Refining a minibinder against a type I restriction enzyme R protein domain

A phenylalanine on one of the target's strands marked the binding site, offering an aromatic ring next to a polar loop. The target was a type I restriction enzyme R protein N-terminal domain-containing protein, and the binder was a helical minibinder of 88 residues. Every structure and binding effect described here was computed, and none was measured.

Target sequence: MKVRKEKQLYEVIKERLEEILKAKFNDFYLEITADTGFSNKLKSEIPRGREIIFNFLKKARPDITGFVKENSFSYFIVVEIKNSSIELDDIYQTKKYAQLFGAKYALLISTNEIPEEIKRLDKTINPDFLSGAYGYRIVLVHLDINKKEFVEWYEKKPF

Starting binder: MRYEDLSPEKRERVRALAMRFSVKDLRAAARLAERAFRAEGDDESADAVRRILADDAAFERFLDNLGSEASLRVVYYGYRYDGNDEFD

The predicted pose of the binder on its target:
């Protein structure tokens, strides 16, 4: 039951993201990687020199991993999903994956409202809280599970 | 805008961009850069990139030196030629 609910949640989120990406990019690929290893399709797009990260990600992986194609080039997207309120550690987990993949897009998606304390901390520490060395910015997202819609993007929708 | 005229901040953004690319995409960037140099009449630079593309060992050296200004310049012109105006 619990495993089935999490898989259904990941599939809903993947489907909604694909609808958005289809409208914005001419090609993309998303893969649920929480419970399975990375496909060869994902590995073939890994930034040069980062192939080694797969040795470190055998037991802990982003919930969804993928890439979008912008003109001739591919850019990684990493997604973390919480069926609870976003906590401080979730942000650092998302940063870890974004850094390891050299991701352009990083999302932390929760079924709960984005905590005001997290937003306040972001404004206090900015730019080093949600952003990192390769120019990614973690976007915090609230999924309304009943409507199956993304109802808030903090600070803004990235695509 | 010429690579040499980019601010240090913009050059760092080019470096960040290059570090996000797969080997396949770095090869595509080099192919595009050769075309960009030809279109501008810079045949010397275009020939240099063609030599990088023609030989696996030369391409591996390009990849190994990717943090260098010379390699980043190639990526920059390839990226721009692909219709990206981010640095304009």
């Amino acid at each position: 039951m619990k495993v089935r609910k999490e898989k259904q949640l990941y599939e809903v989120i993947k489907e909604r993201l694909e609808e958005i990406l289809k409208a914005k990019f001419n090609d993309f690929y998303l893969e649920i990687t929480a419970d399975t290893g990375f496909s060869n399709k994902l590995k073939s797009e890994i930034p040069r020199g980062r192939e080694i990260i797969f040795n470190f990600l055998k037991k802990a992986r982003p919930d969804i991993t993928g890439f979008v194609k912008e003109n001739s080039f591919s850019y990684f997207i990493v997604v973390e999903i919480k069926n609870s309120s976003i906590e401080l550690d979730d942000i650092y987990q998302t940063k870890k994956y974004a850094q390891l993949f050299g991701a352009k897009y990083a999302l932390l998606i929760s079924t709960n409202e984005i905590p005001e304390e997290i937003k306040r901390l972001d404004k206090t520490i900015n730019p080093d809280f949600l952003s990192g060395a390769y120019g990614y910015r973690i976007v915090l997202v609230h999924l309304d599970i009943n409507k199956k819609e993304f109802v808030e993007w903090y600070e803004k929708k990235p695509f | 805008m010429r690579y040499e005229d980019l601010s240090p901040e913009k050059r760092e953004r080019v470096r960040a961009l290059a570090m996000r690319f797969s080997v396949k995409d770095l090869r595509a960037a080099a192919r595009l850069a050769e075309r960009a140099f030809r279109a501008e009449g810079d045949d010397e630079s275009a020939d240099a990139v063609r030599r990088i593309l023609a030989d696996d060992a030369a391409f591996e050296r390009f990849l190994d030196n990717l943090g260098s200004e010379a390699s980043l310049r190639v990526v920059y012109y390839g990226y721009r030629y692909d219709g990206n105006d981010e640095f304009d």

In the starting model, binder residues Phe21, Asp25, Ala29 and Tyr79 lay against that ring, the target's Phe73. The target's Arg48 formed hydrogen bonds with the binder backbone at Phe21 and Leu63, and a salt bridge with binder Asp64. The binder's first helix rested on target Tyr134. Each round altered the running best, which at first was this starting design.

Round 1. Engineered into the running best, the L17Y and A29M substitutions loosened predicted binding to the target. In the binder's first helix, Leu17 had rested against target Tyr75, whereas tyrosine only grazed target Lys104 and Tyr134. In the second helix, Met29 still touched target Phe73. Binder Leu32 gained contact with that ring and Tyr79 lost it, while binder Met19 left target Tyr134. The larger side chains may have disturbed the fit, but their effects could not be separated.

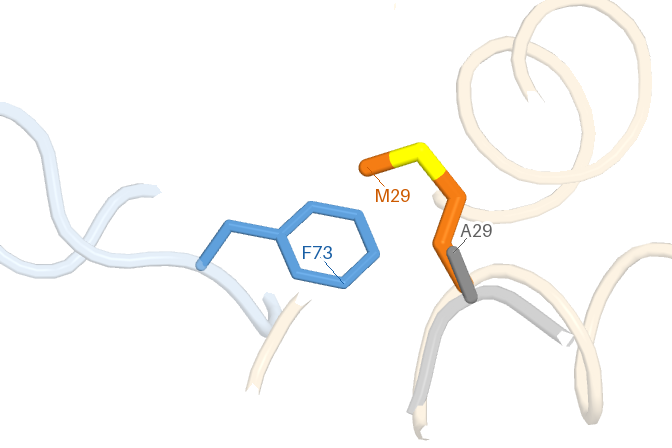
Binder substitution A29M beside target Phe73, with the old side chain in gray, the new one in orange and the target in blue. Here and below, any dashes link polar atoms that lie close in one sampled model; some don't hold up in repeat predictions, and the text doesn't count them.

Round 2. Following G83D, the modelled complex was far less stable. Gly83, in the loop after the binder's fifth helix, had only brushed target Asn71, and aspartate did likewise. However, binder Asn84 lost its hydrogen bond to Asn71, and binder Leu63 and Asp64 lost their bonds to target Arg48. Glycine permits backbone shapes that other residues resist, so replacing it may have strained the loop and shifted the binder.

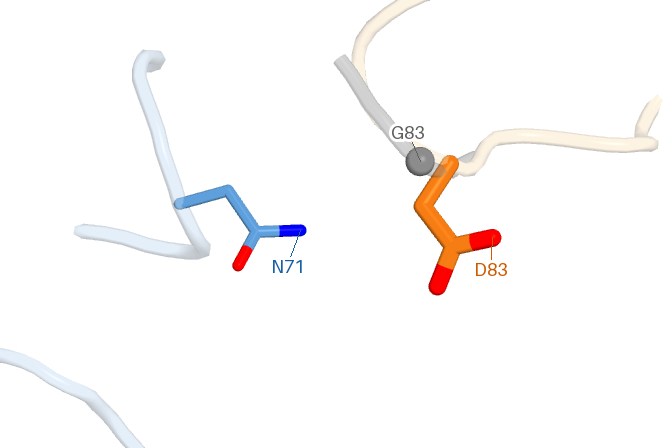
Binder substitution G83D beside target Asn71.

Round 3. Two changes were made to the binder: D64T and G83L. The predicted outcome for binding was a steep decline. The variant could not be placed reliably on the target, so its contacts were unknown. Threonine removed the fourth-helix charge that had paired with target Arg48, and leucine replaced the flexible glycine near target Asn71. The result was consistent with a need for glycine there, although either substitution could have contributed.

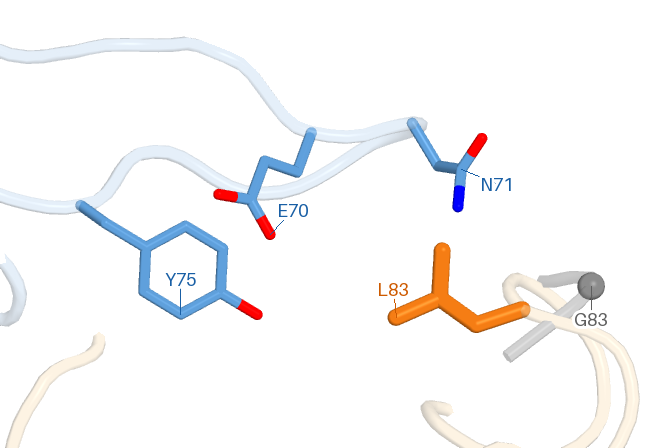
Binder substitution G83L, laid onto the earlier design's pose, with target Glu70, Asn71 and Tyr75.

Round 4. When L17I and R20A were put into the binder, predicted affinity rose. Both lay in the first helix. Ile17 gave up leucine's contact with target Tyr75 and found no lasting partner. Arg20 had leaned on target Lys104 and hydrogen-bonded to the backbone of Tyr134, whereas Ala20 nestled against target Gly102 and Tyr134. Binder Arg13 now bonded to that backbone instead, binder Met19 traded its Tyr134 contact for a backbone hydrogen bond to target Arg50, and binder Leu32 reached target Phe73. Binder Asn84 lost its bond to target Asn71. The small alanine may have let the helix settle better, but neither substitution was tested alone. Both were carried forward.

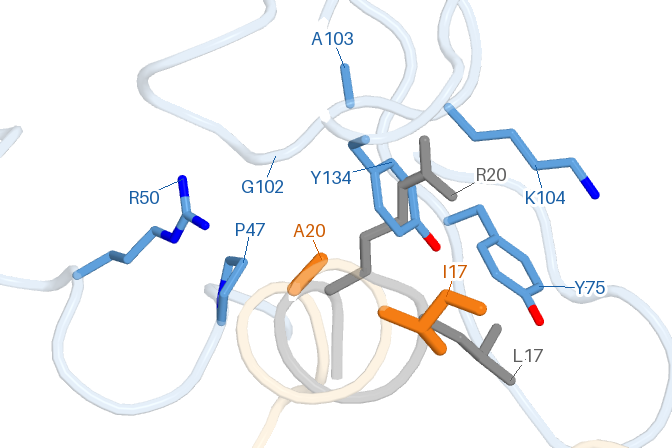
Binder substitutions R20A and L17I among target residues including Arg50, Tyr75, Gly102, Lys104 and Tyr134.

Round 5. D25N in the binder, compared with the running best, produced tighter predicted binding. Asp25, in the second helix, had held its negative charge close to that of target Glu45. Asparagine, similar in shape but neutral, kept both the contact with target Phe73 and the hydrogen bond to the backbone of target Ser74. Binder Ala28 also joined the packing around Phe73. The gain probably came from removing repulsion while preserving the fit, and D25N became part of the running best.

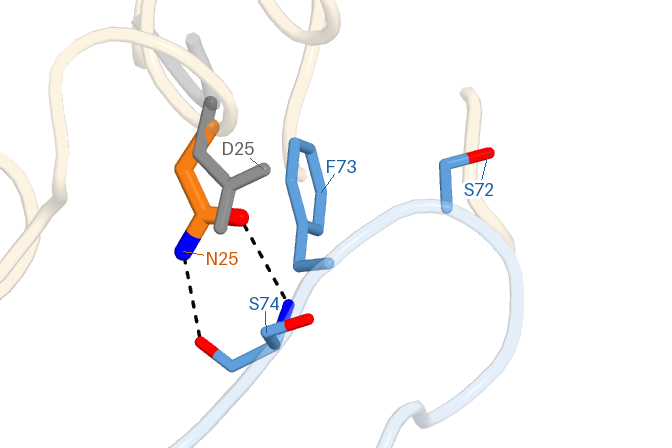
Binder substitution D25N with target Ser72, Phe73 and Ser74.

Round 6. Introduced into the running best, N25Q greatly weakened predicted binding. Asn25 had fitted against target Phe73 and the Ser74 backbone, but the glutamine variant had no dependable bound arrangement. Glutamine carries the same amide on a chain one carbon longer, which suggested that reach mattered here as well as chemistry.

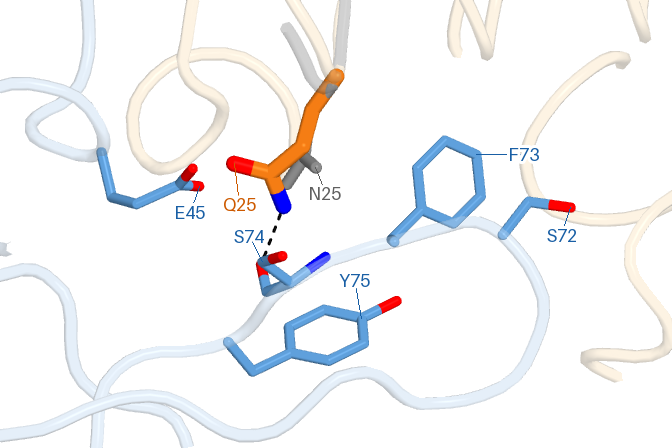
Binder substitution N25Q with target Glu45 and Ser72 through Tyr75.

Round 7. Following A29N, the complex was predicted to be less stable. Asparagine touched target Phe73 from the second helix just as alanine had, so the contacts did not explain the decline. One possibility was that a polar amide, which is costly to remove from water, suited the ring less well than a methyl group.

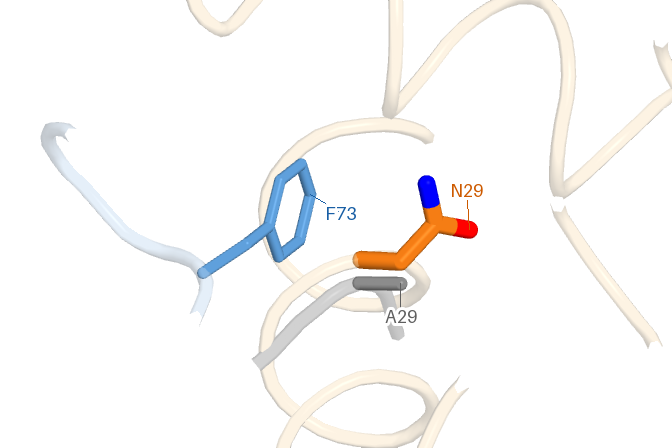
Binder substitution A29N beside target Phe73.

Round 8. The binder received the substitution S22H, and computed binding declined sharply. Ser22, in the loop between the first two helices, had touched target Glu45. Histidine kept that contact and added a hydrogen bond, while binder Glu60 gained a salt bridge to target Arg48. Yet Arg48 lost its hydrogen bonds to the backbone of binder Phe21 and Leu63, along with its packing against binder Leu26. The bulkier residue seemed to have won new bonds at the expense of a more valuable arrangement.

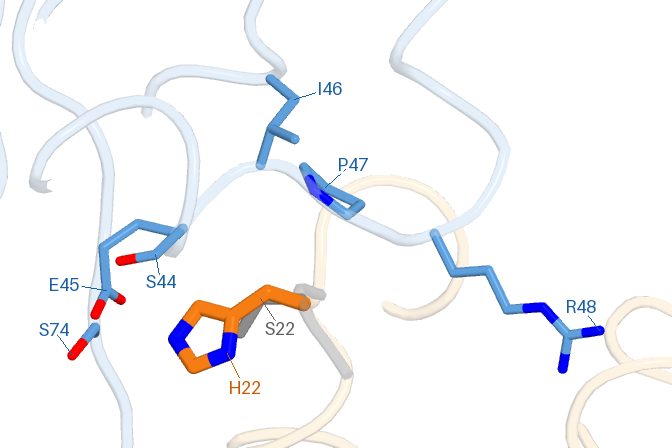
Binder substitution S22H with target Ser44 through Arg48, and Ser74.

Round 9. When F21I and A29N went into the binder, expected affinity fell steeply. Phe21, in the same loop as Ser22, had lain against target Phe73 and Tyr75 while its backbone bonded to that of Arg48. No trustworthy placement emerged for the variant. A29N alone had caused a milder decline, so the shorter, branched isoleucine probably added to the damage by covering the aromatic rings poorly.

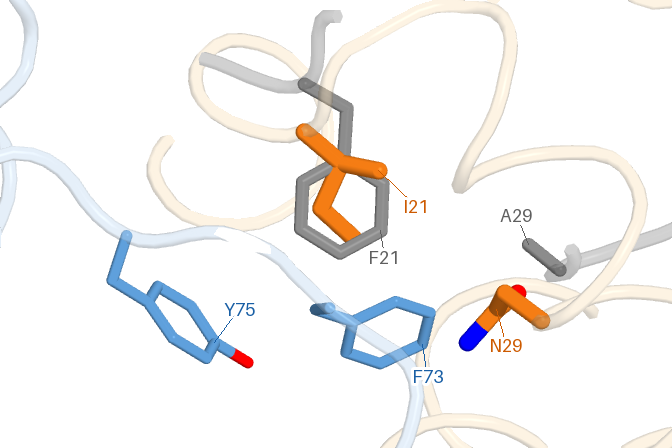
Binder substitutions F21I and A29N with target Phe73 and Tyr75.

Round 10. R13L, set against the running best, produced much looser predicted binding. Arg13 had reached from the first helix to hydrogen-bond with the backbone of target Tyr134, which a leucine side chain cannot do. Losing that tether was a plausible cause, although the variant's position on the target was too uncertain to confirm it.

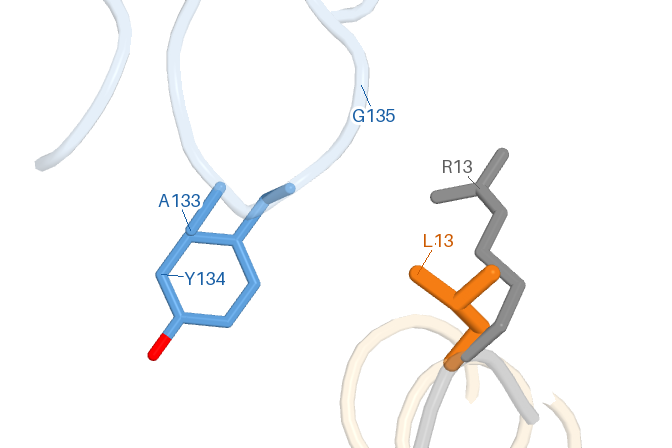
Binder substitution R13L, laid onto the earlier design's pose, with target Ala133, Tyr134 and Gly135.

Round 11. Built into the running best, L32Y loosened modelled binding by a wide margin. Leu32, in the second helix, had pressed against target Phe73, whereas tyrosine touched and hydrogen-bonded to target Ser72 instead. A surface hydrogen bond competes with water, and this one apparently could not repay the lost hydrophobic contact.

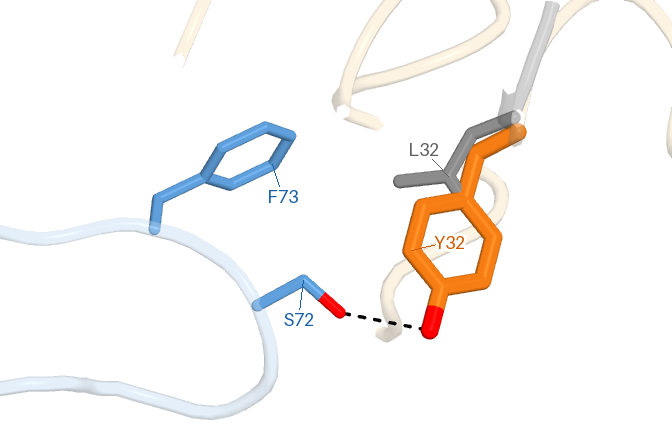
Binder substitution L32Y with target Ser72 and Phe73.

Round 12. After A20R and N25Q, the computed complex was much less stable. The substitutions put a long side chain back where alanine had met target Gly102 and lengthened the amide beside target Phe73 and Ser74. The new contacts could not be read with confidence. Because N25Q alone had already caused a large loss, this round revealed little about arginine.

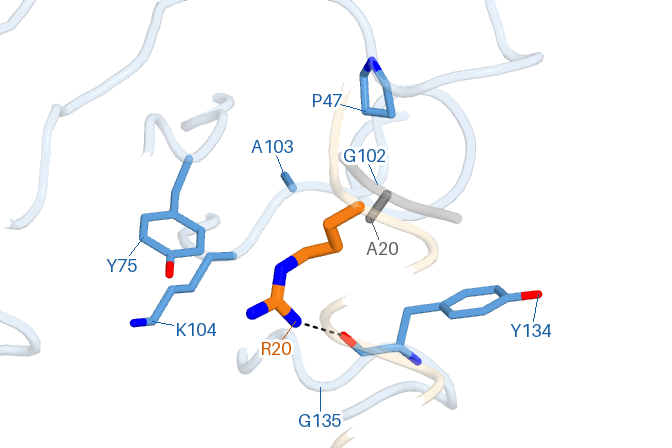
Binder substitution A20R among target residues including Gly102, Lys104 and Tyr134.

Round 13. The first helix was changed by M19R and A20R, and the predicted outcome was a decline in binding. Met19 had made a backbone hydrogen bond to target Arg50, but Arg19 only skimmed target Pro47, Arg50 and Tyr134. Arg20 kept alanine's contact with target Gly102, while binder Arg13 lost its bond to Tyr134. Extra bulk and positive charge near target Arg50 and Lys104 may have unsettled the helix, though neither substitution could be singled out.

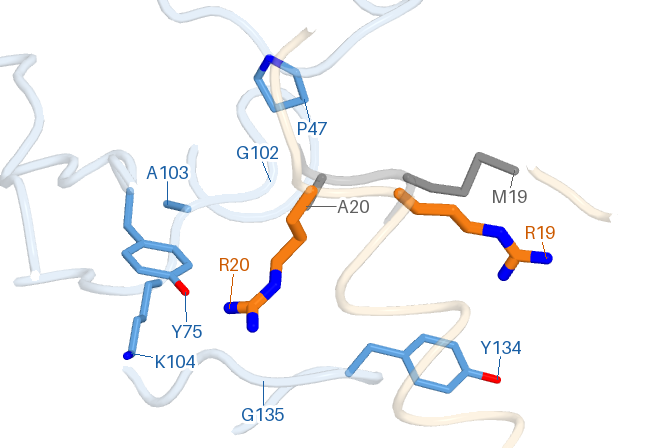
Binder substitutions A20R and M19R among target residues including Pro47, Gly102, Lys104 and Tyr134.

Round 14. With A29R in the binder, predicted affinity dropped sharply. Ala29 had sat against target Phe73, and the arginine variant yielded no reliable bound structure. Together with the asparagine result, and less directly the methionine one, this suggested that the position favored a small, nonpolar side chain.

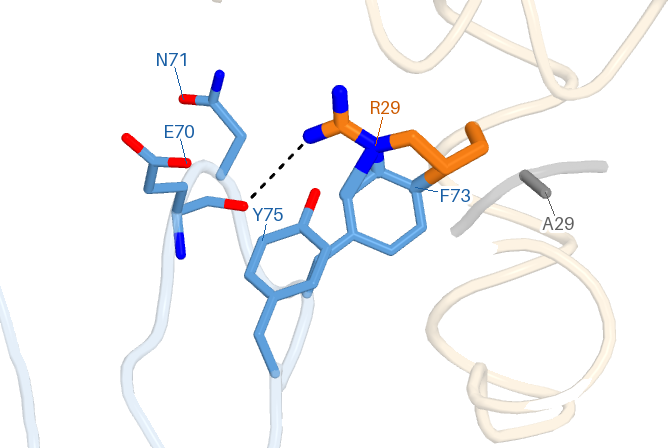
Binder substitution A29R with target Glu70, Asn71, Phe73 and Tyr75.

Round 15. D64N, compared with the running best, produced roughly equivalent predicted binding. The salt bridge from the binder's fourth helix to target Arg48 became a hydrogen bond, implying that a neutral partner of similar shape could serve about as well as a charged one. The running best kept Asp64.

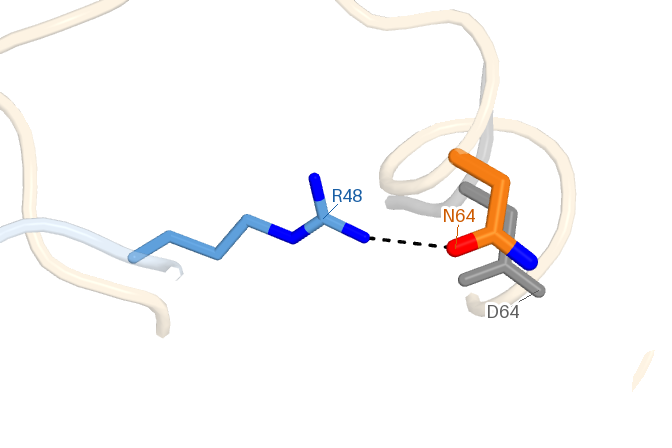
Binder substitution D64N beside target Arg48.

The best design overall came from round 5 and carried L17I, R20A and D25N. It had a confidently modelled interface and was predicted to bind far better than the starting design.

Final binder: MRYEDLSPEKRERVRAIAMAFSVKNLRAAARLAERAFRAEGDDESADAVRRILADDAAFERFLDNLGSEASLRVVYYGYRYDGNDEFD

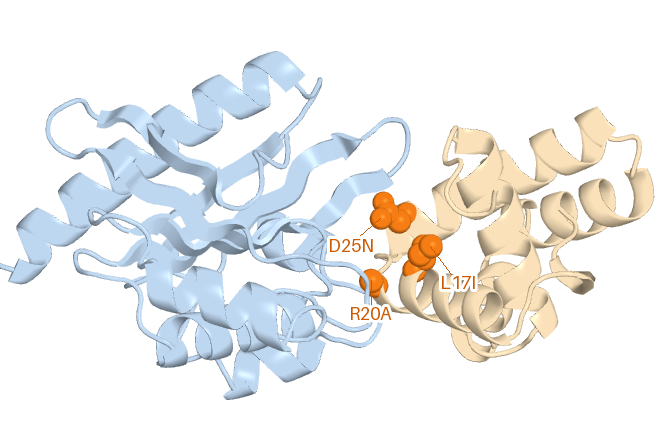
The whole final complex, with the target in pale blue, the binder in pale orange and the side chains that differ from the start as orange spheres.

The predictions favored a binder that surrounded target Phe73 with nonpolar side chains: aromatic Phe21, small Ala28 and Ala29, and aliphatic Leu32. At binder position 25, they preferred a short, neutral amide that bonded to the target's Ser74 backbone without repelling Glu45. The first helix did best with Ile17 and Ala20 together, and with Arg13 donating a hydrogen bond to the backbone of target Tyr134. Target Arg48 was best held by the binder backbone at Phe21 and Leu63, with either aspartate or asparagine at position 64. Binder Lys24 paired with target Glu45 and binder Asp82 bonded to target Ser72, though neither was varied.

The changes to avoid in the binder, by these predictions, were a longer amide at 25, larger or polar residues at 29, histidine at 22, tyrosine at 32, leucine at 13, paired arginines at 19 and 20, and replacement of Gly83 or, probably, Phe21. An added hydrogen bond was not favored when it came at the cost of the existing fit around target Phe73 or Arg48.